# Design review of a nanobody against a DUF4314 domain-containing protein

The nanobody covered one face of the N-terminal helix of its target, a DUF4314 domain-containing protein, along with nearby loops and part of a strand. All structures and effects on binding described here came from computation, not experiment.

Target sequence: MDEMNKKRIEVLKLQYPKGCTVELVHMDDEQAPPKGTKGVVIQVDDIGTLHVAWETGSTLGVVPGVDMVRKPGEEIPRHKIF

Starting nanobody: QVQLVESGGGLVQPGGSLRLSCAASGFTFSKYIMTWVRQAPGKGPEWIADIDANGITLRDDSTKGRFTISRDNAKNTLYLQMTSLKPEDTALYYCTASKHWALLSSSGYEYRGPGTQVTVSS

Predicted starting complex, target first:
């Protein structure tokens, strides 16, 4: 595994610890829960995928850089909000 | 013809600030994940931060709070704001671009700039 990628995964695990509440902002999947669905982080795995127990019952994983979640009260970055 | 051109480096005293720019052309900048990496003489490359197409950032803890990555998709430009600079920050700083998240790709990046030198010395 690339040394830089090991650091990325370590940072992701700190940013999204087990039990952390997230809100779905965007997921590019036809089976994705609706935007705004809340979930609880189960874990960040060794390839950087966030495993989330969504309130809808879904367990679809979040791929940082592809899918987007936020923590409660977190603002969406300015240039994406318009 | 793809180009990434970094600028804003130079000689600065400890405690100083610099803002690095990475100007992009020849590809759809707004769809790419951008990354800052630095490399000091005699060391391997060191990841600083990523910013995805949606503006979500991931950054290394060792520079947390001193370095801020940002992008302006209207200007096709990536930025790194550096503050409280230390001699150990002396390195060549370069940007990379990839359509794919680095953790999902074996190649790591599609494009890399030549870099801009930052030298922090009293």
């Amino acid at each position: 595994m690339d040394e830089m990628n090991k650091k990325r995964i370590e940072v992701l695990k700190l940013q999204y610890p087990k039990g952390c509440t997230v809100e779905l902002v965007h997921m590019d999947d036809e089976q994705a829960p609706p935007k705004g669905t809340k979930g609880v982080v189960i874990q960040v795995d060794d390839i950087g995928t966030l495993h989330v127990a969504w309130e809808t019952g879904s367990t679809l994983g979040v791929v940082p850089g592809v899918d987007m979640v936020r923590k409660p009260g977190e603002e969406i970055p300015r240039h994406k909000i318009f | 013809q793809v180009q990434l051109v970094e600028s804003g480096g130079g000689l600065v005293q400890p405690g100083g600030s610099l803002r690095l720019s990475c100007a992009a052309s020849g590809f759809t900048f707004s769809k790419y994940i951008m990354t800052w990496v630095r490399q000091a003489p005699g060391k391997g490359p060191e990841w600083i931060a990523d910013i995805d197409a949606n503006g979500i950032t991931l950054r290394d803890d060792s520079t947390k709070g001193r370095f801020t990555i940002s992008r302006d998709n209207a200007k096709n430009t990536l930025y790194l704001q550096m503050t409280s600079l230390k001699p150990e920050d002396t390195a060549l700083y370069y940007c990379t671009a990839s359509k794919h998240w680095a953790l999902l790709s074996s190649s790591g990046y599609e494009y890399r700039g030549p870099g801009t030198q930052v030298t922090v010395s009293s």

Residues are numbered sequentially along each chain, not by an antibody scheme. At the outset, the binder's framework residue W47 lay against target M4, K7, R8 and V11, while binder D50 formed a salt bridge with target R8. Each candidate was built on and compared with the best design so far, called the template.

## 1. N54Y and A102P

Binder N54 in CDR2 rested against target M68 and K80, and A102 in CDR3 made a backbone hydrogen bond to target N5. Replacing them with tyrosine and proline had no net effect on predicted binding, so the template stood. Y54 kept only the M68 contact, while P102 retained the hydrogen bond and added packing against target R8. Gain and loss may have cancelled.

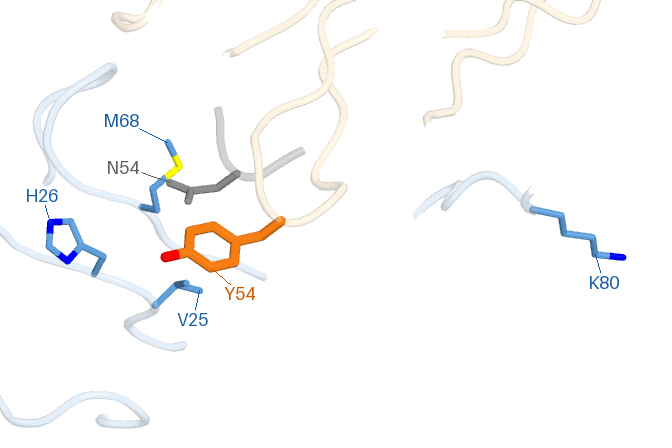
N54Y, with the old side chain in gray, the new one in orange, and target V25, H26, M68 and K80 in blue. These views use one predicted model apiece and draw its polar contacts as dashes; only those that persist from model to model count as bonds in the text.

## 2. R59M, W101F and L103F

In CDR2, R59 grazed target V11; in CDR3, W101 covered target P64 and G65, and L103 met N5, R8 and I9. The candidate was predicted to bind about as well as the template and was not kept. The pose shifted, with F103 trading target R8 for L12 and G48, and binder L58 also leaving R8. M59 and F101 preserved the earlier contacts, suggesting a rearranged interface of similar quality.

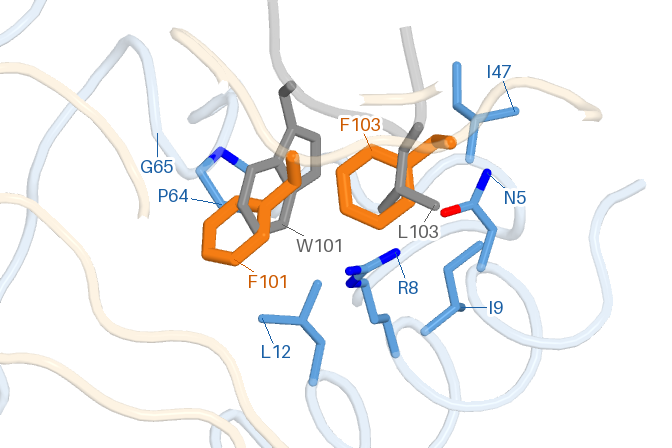
L103F and W101F beside target N5, R8, I9, L12, P64 and G65.

## 3. L58Y, R59D and L103Y

CDR2 residue L58 sat against target R8, V11 and L12, on the helix that binder R59 and L103 also touched. Predicted affinity decreased after these replacements, and the template was retained. No reliable pose emerged. Tyrosine at 58 may have crowded the helix, but its effect could not be separated from the others.

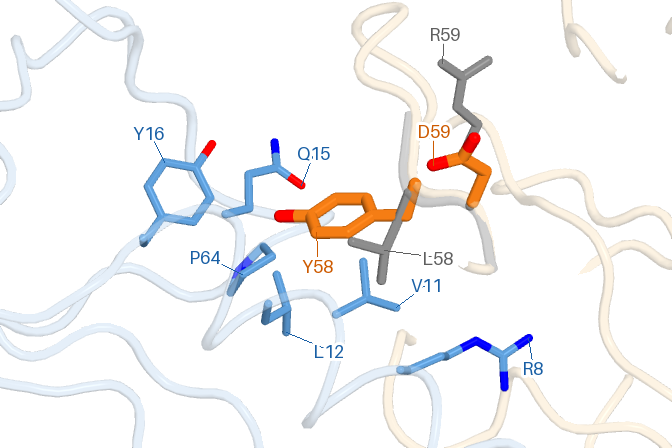
L58Y and R59D laid onto the template's pose, near target R8, V11, L12 and Q15.

## 4. L58E and W101V

Binder L58 had contacted the target helix, and W101 the target loop at P64 and G65. This variant was expected to bind worse and was dropped. It could not be placed with confidence. A carboxylate beside target V11 and L12 could be costly to bury, and valine offers less packing surface than tryptophan.

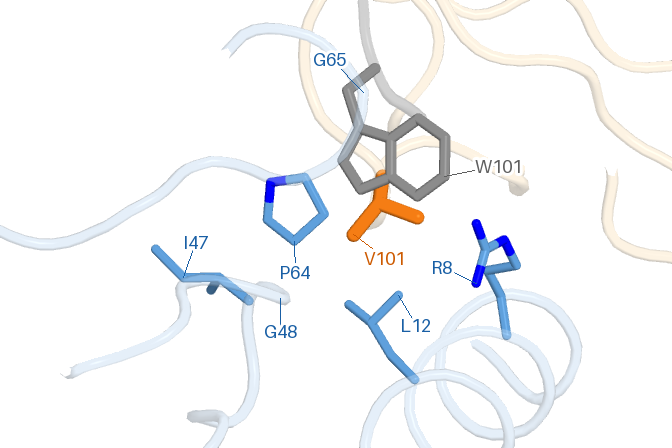
W101V with target R8, L12, I47, G48, P64 and G65.

## 5. G55Q and L104F

G55 in CDR2 lightly brushed target P77 and K80, while L104 in CDR3 leaned on target V63. Enlarging both impaired computed binding, leaving the template unchanged. The pose was too uncertain to show why, though crowding or the loss of glycine's backbone freedom was plausible.

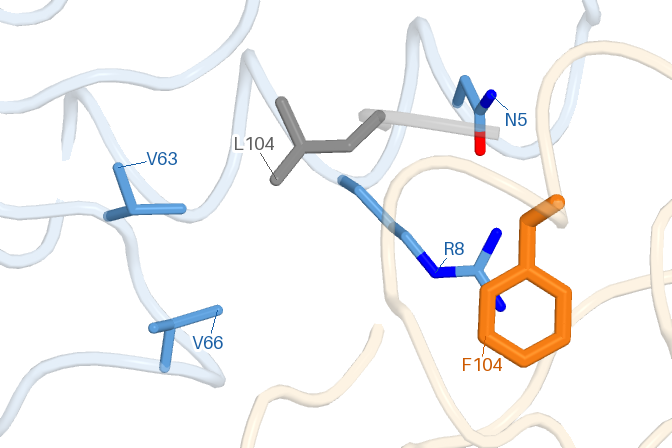
L104F laid onto the template's pose, with target N5, R8, V63 and V66.

## 6. N54Y, I56Q and A102P

CDR2 residues N54 and I56 both touched target M68, N54 also reached K80, and the backbone of binder A102 bonded to target N5. The nanobody bearing these replacements was predicted to bind better and became the template. Y54 packed against target H26 and M68 and hydrogen-bonded to H26, Q56 stayed on M68, and P102 exchanged the N5 bond for contact with R8.

Only I56Q distinguished this from candidate 1, so glutamine made the difference in this background. Its flexible, unbranched chain may have let the nearby tyrosine settle against H26.

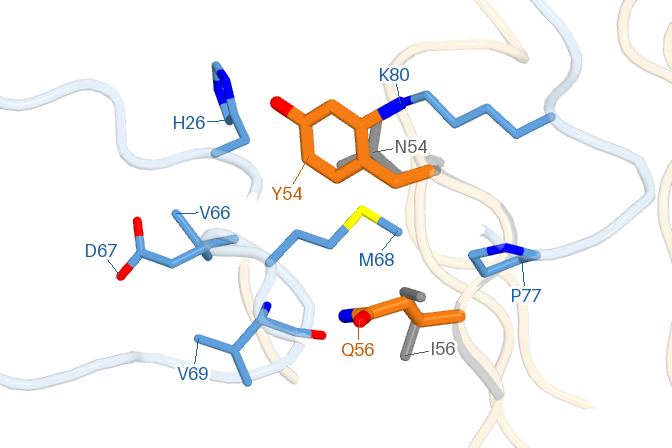
N54Y and I56Q among target H26, M68, V69, P77 and K80.

## 7. Q56I and L58M

Binder Q56 lay on target M68, and L58 on target R8, V11 and L12. Modelled affinity fell relative to the new template, which was kept. I56 touched M68 and P77, and M58 held leucine's contacts, but binder D52 lost target G65. The decline fitted the earlier preference for glutamine over isoleucine, although methionine may have contributed.

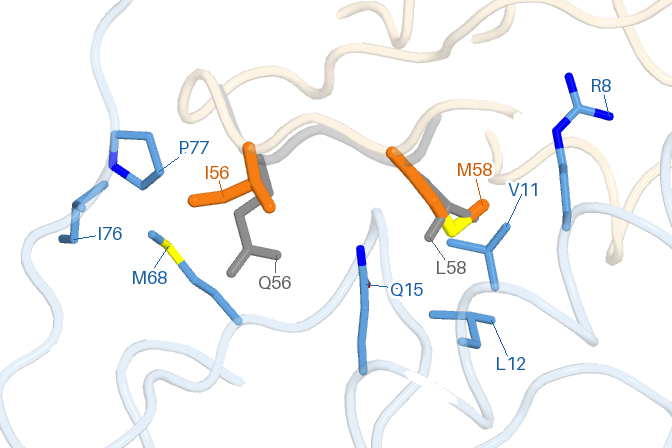
L58M and Q56I with target R8, V11, L12, M68 and P77.

## 8. Y54Q, Q56I and W101M

In the template, Y54 engaged target H26 and M68, Q56 shared M68, and W101 covered P64 and G65. The variant bound worse in the prediction and was set aside. Q54 lost H26, I56 only skimmed target V69, and binder D52 left G65, while M101 maintained the loop contacts. A loosened CDR2 seemed the likeliest cause.

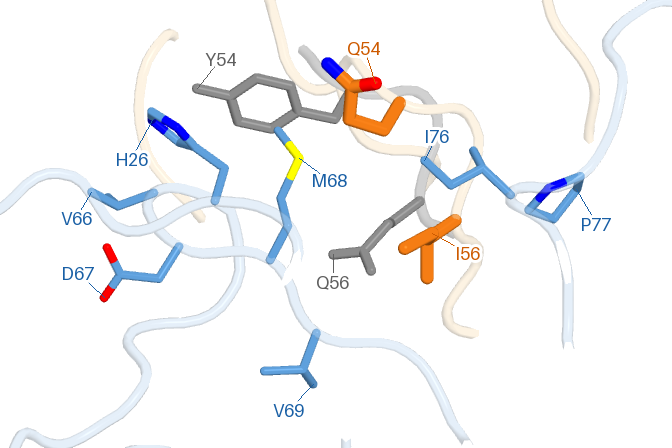
Y54Q and Q56I near target H26, M68 and V69.

## 9. L103Y, S107D and Y109E

Binder L103 now contacted target N5, R8, I9 and I47, whereas S107 and Y109, also in CDR3, had no stable partner. The replacements brought no net change in predicted binding and were not adopted. Y103 added target L12 and G48, and binder P102 gained a backbone bond to N5, but binder I33 lost target G65. Neither acidic side chain engaged the target. Broader contact at 103 was apparently not enough.

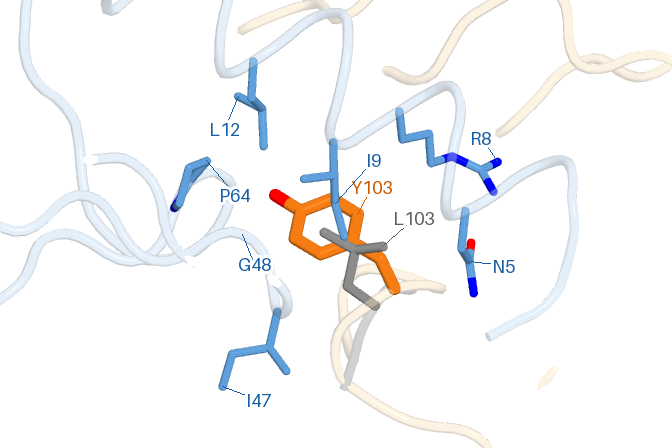
L103Y amid target N5, R8, I9, L12, I47 and G48.

## 10. K31D and L103Y

K31 in CDR1 had no lasting target contact, and L103 lay against the target helix and I47. This candidate was modelled as binding about as well as the template, which stayed. D31 found no partner, Y103 touched only target N5, R8 and I9, and binder D60 gained packing against target K7. Here tyrosine seemed to do little beyond leucine's job.

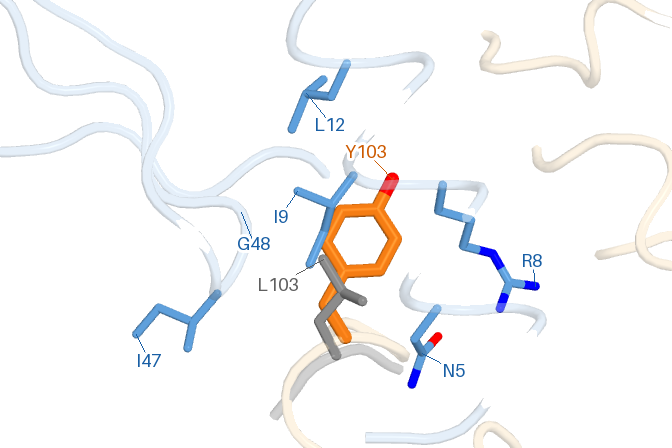
L103Y beside target N5, R8, I9, L12 and I47.

## 11. D52N, Y54G and H100G

In CDR2, D52 touched target G65 and Y54 engaged H26 and M68; H100 in CDR3 had no steady contact. Computed affinity was maintained, and so was the template. G54 made only glancing contacts, but N52 hydrogen-bonded to the backbone of target P64. Binder Q56 also reached target I76, while W101 met target L12 and bonded to the I47 backbone. These gains may have offset the missing ring.

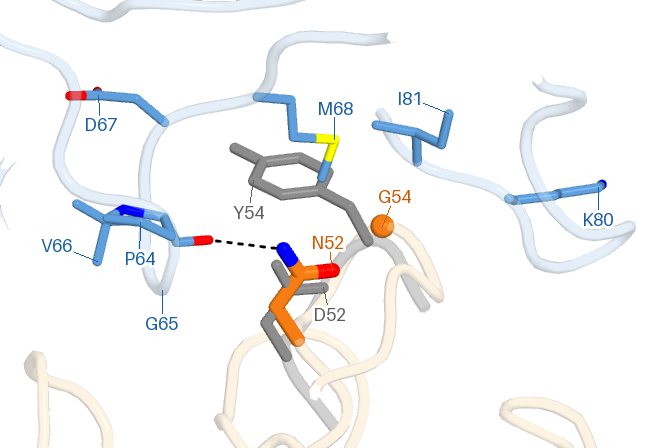
Y54G and D52N with target P64, G65, M68 and I81.

## 12. D50G, R59S and L103F

D50 in CDR2 held the salt bridge to target R8, with binder R59 grazing V11 and L103 on the helix and I47. The variant was predicted to bind far worse and was discarded. No dependable pose was found. Because candidate 2 had tolerated L103F and another replacement of R59, the lost charge pairing with R8 was the leading suspect.

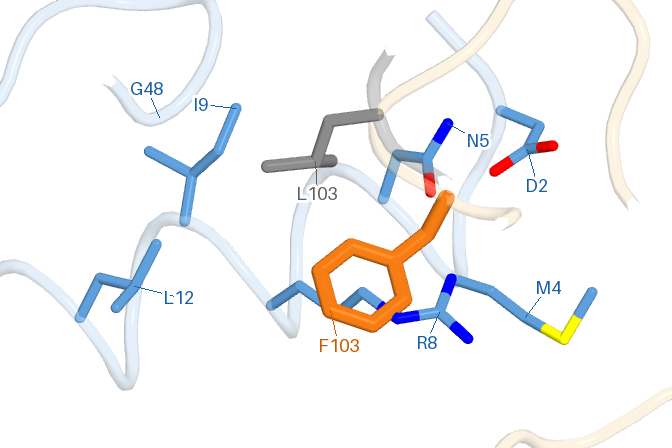
L103F laid onto the template's pose, beside target N5, R8, I9 and L12.

## 13. D52N, R59T and P102S

Binder D52 met target G65, R59 brushed V11, and P102 rested on R8. Changing all three left predicted binding about level, and none was carried forward. N52 lost steady contact and binder Y54 lost its bond to target H26. In possible compensation, binder S102, through its backbone, and S107 both hydrogen-bonded to target N5, and L104 reached target I47.

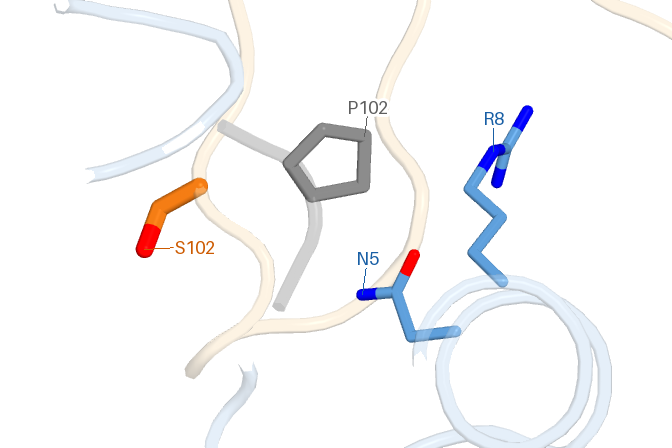
P102S with target N5 and R8.

## 14. D52T, L58E and W101Y

Binder D52 and W101 had lain on the target loop around G65, and L58 on target R8, V11 and L12. Expected affinity dropped sharply, so the template remained. The pose was unreliable, but both candidates containing L58E had now scored below their templates, suggesting that this largely hydrophobic patch disfavored glutamate despite the nearby arginine.

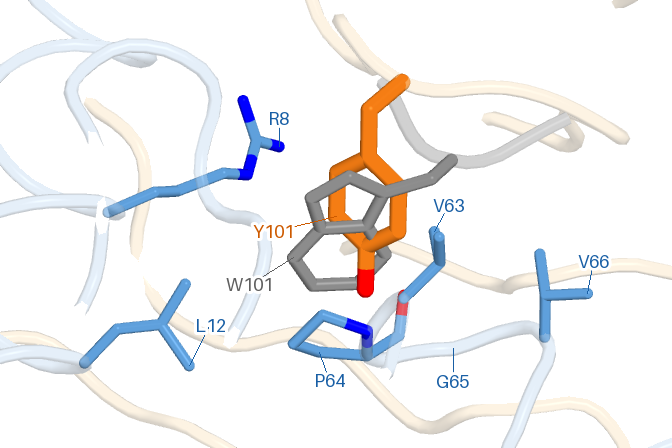
W101Y laid onto the template's pose, near target V63, P64, G65 and V66.

## 15. Q56M and W101V

Binder Q56 contacted target M68, and W101 covered target P64 and G65. The candidate was predicted to hold the target about as well as the template and did not replace it. M56 added target P77, V101 moved to G65 and V66, and binder P102 bonded to N5, while binder I33 and D52 lost G65. Tryptophan thus appeared dispensable here, pointing further toward L58E as the problem in candidate 4.

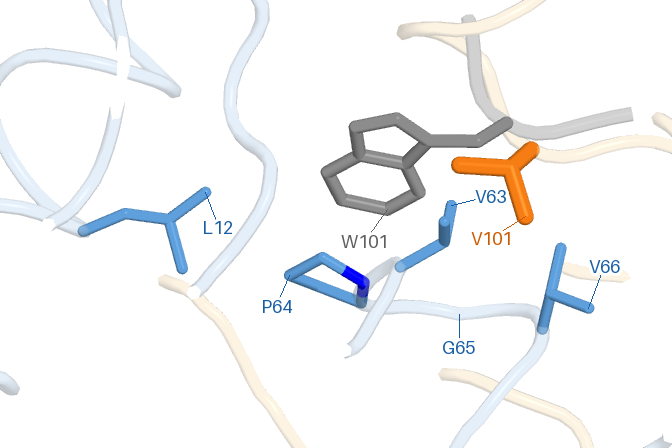
W101V beside target P64, G65 and V66.

## 16. Y32F, I33V and L103Y

In CDR1, Y32 had no stable contact and I33 touched target G65; binder L103 met target N5, R8, I9 and I47. This variant was computed to bind far better and became the template. Y103 packed against N5, R8, I9 and L12 and hydrogen-bonded to the backbone of target P64, linking helix and loop. Binder P102 bonded to N5 and L104 met G65, although D52 lost G65 and Y54 lost H26.

Neither F32 nor V33 steadily touched the target. Since candidates 9 and 10 had carried L103Y without benefit, the CDR1 replacements may have helped indirectly, letting CDR3 position the tyrosine hydroxyl.

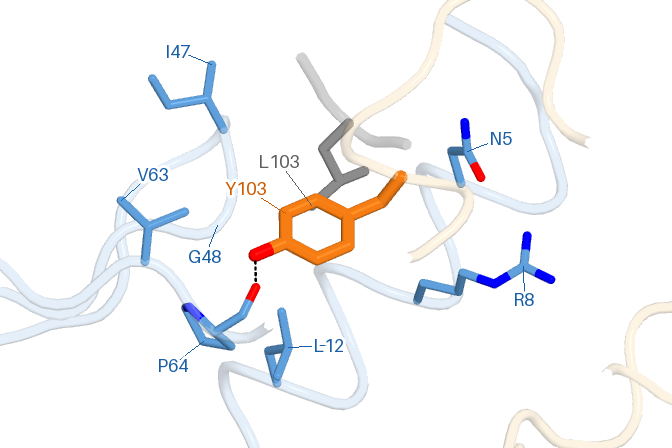
L103Y with target N5, R8, L12, V63 and P64.

## 17. H100I and G108S

Neither H100 nor G108 in CDR3 had a persistent target contact. Replacing them enhanced predicted binding, and both changes entered the template. The new side chains also lacked steady contacts, but binder Y103 gained packing against target P64. They may have adjusted the shape of CDR3, though the contacts did not reveal which one mattered.

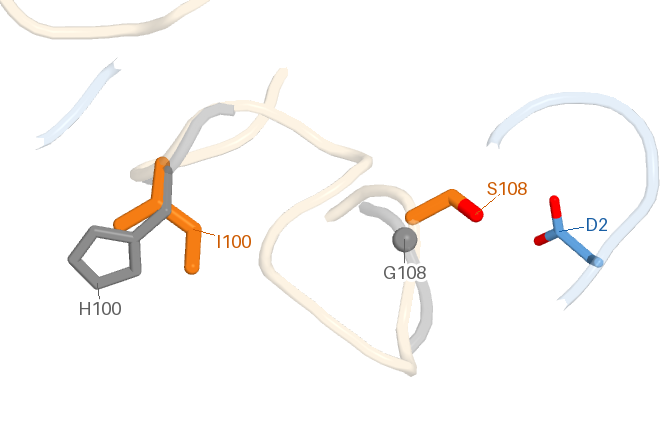
G108S and H100I with target D2.

## 18. T57S, R59I and Y103Q

CDR2 residues T57 and R59 only skimmed target Q15 and V11, respectively, while Y103 spanned the target helix and P64. The nanobody bearing these replacements was predicted to bind far worse than the template and was rejected. It yielded no trustworthy pose. Removal of the aromatic ring was the likeliest cause, as the other two positions had contributed little contact.

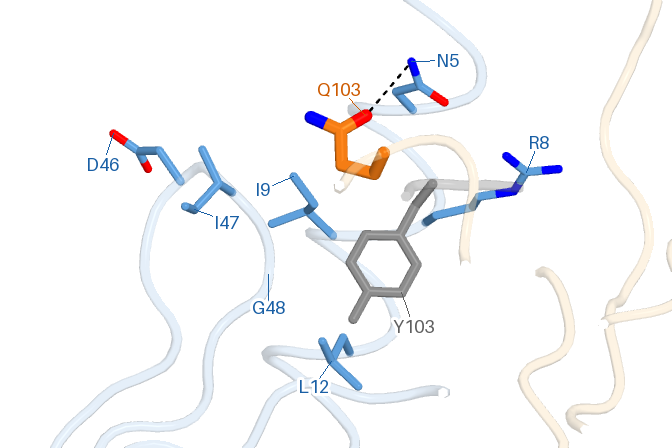
Y103Q laid onto the template's pose, among target N5, R8, I9 and L12.

## 19. A53S, W101F and Y103F

A53 in CDR2 grazed target H79, W101 rested on target G65, and Y103 joined the helix to the P64 backbone. Modelled affinity decreased greatly, and the template was kept. F103 retained the helix contacts and reached target G48 but lost P64, including the hydrogen bond. Binder D61 and L104 also lost target L14 and G65, respectively. Gains, including F101 on P64 and a bond from binder Q56 to the target V69 backbone, did not compensate. The missing hydroxyl probably mattered, although its removal was not tested alone.

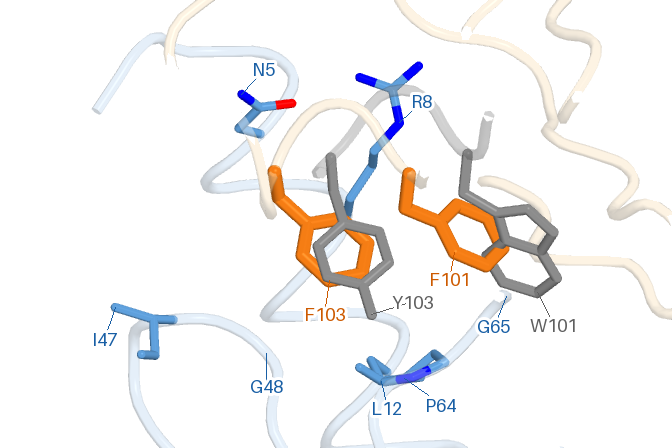
Y103F and W101F with target N5, R8, L12, G48, P64 and G65.

## The resulting design

Candidate 17 was the best overall, with a confidently modelled interface and far better predicted binding than the start. It carried Y32F, I33V, N54Y, I56Q, H100I, A102P, L103Y and G108S.

Final sequence: QVQLVESGGGLVQPGGSLRLSCAASGFTFSKFVMTWVRQAPGKGPEWIADIDAYGQTLRDDSTKGRFTISRDNAKNTLYLQMTSLKPEDTALYYCTASKIWPYLSSSSYEYRGPGTQVTVSS

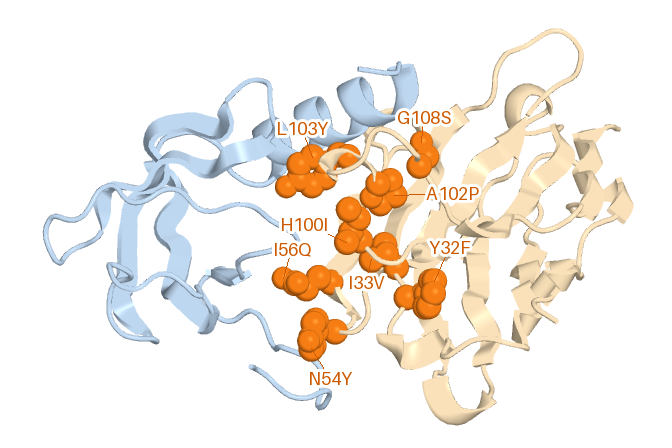
The whole final complex, with the target in pale blue, the binder in pale orange and side chains that differ from the start as orange spheres.

## What this target wants from a binder

The predictions favored hydrophobic cover for the target helix and an acidic partner for its R8. Binder V37, P45 and W47 gathered around target M4, L58 covered R8, V11 and L12, and D50 supplied the salt bridge. In CDR3, they favored tyrosine at 103, packed on the helix and bonded to the target P64 backbone, beside a P102 that engaged N5 and R8. That tyrosine bond appeared only alongside binder F32 and V33, so these are best kept together, as is the I100 and S108 pair.

Near target M68, the predictions preferred glutamine to isoleucine at binder position 56, with methionine tolerated in one combination. Binder Y54 ended against target M68, H79, K80 and F82, but positions 54 and 101 each accepted smaller residues in some settings. The changes to avoid, all inferred from combined replacements, were removing the acid at 50, putting glutamate or possibly tyrosine at 58, and stripping Y103 of its ring or hydroxyl once it bridged helix and loop.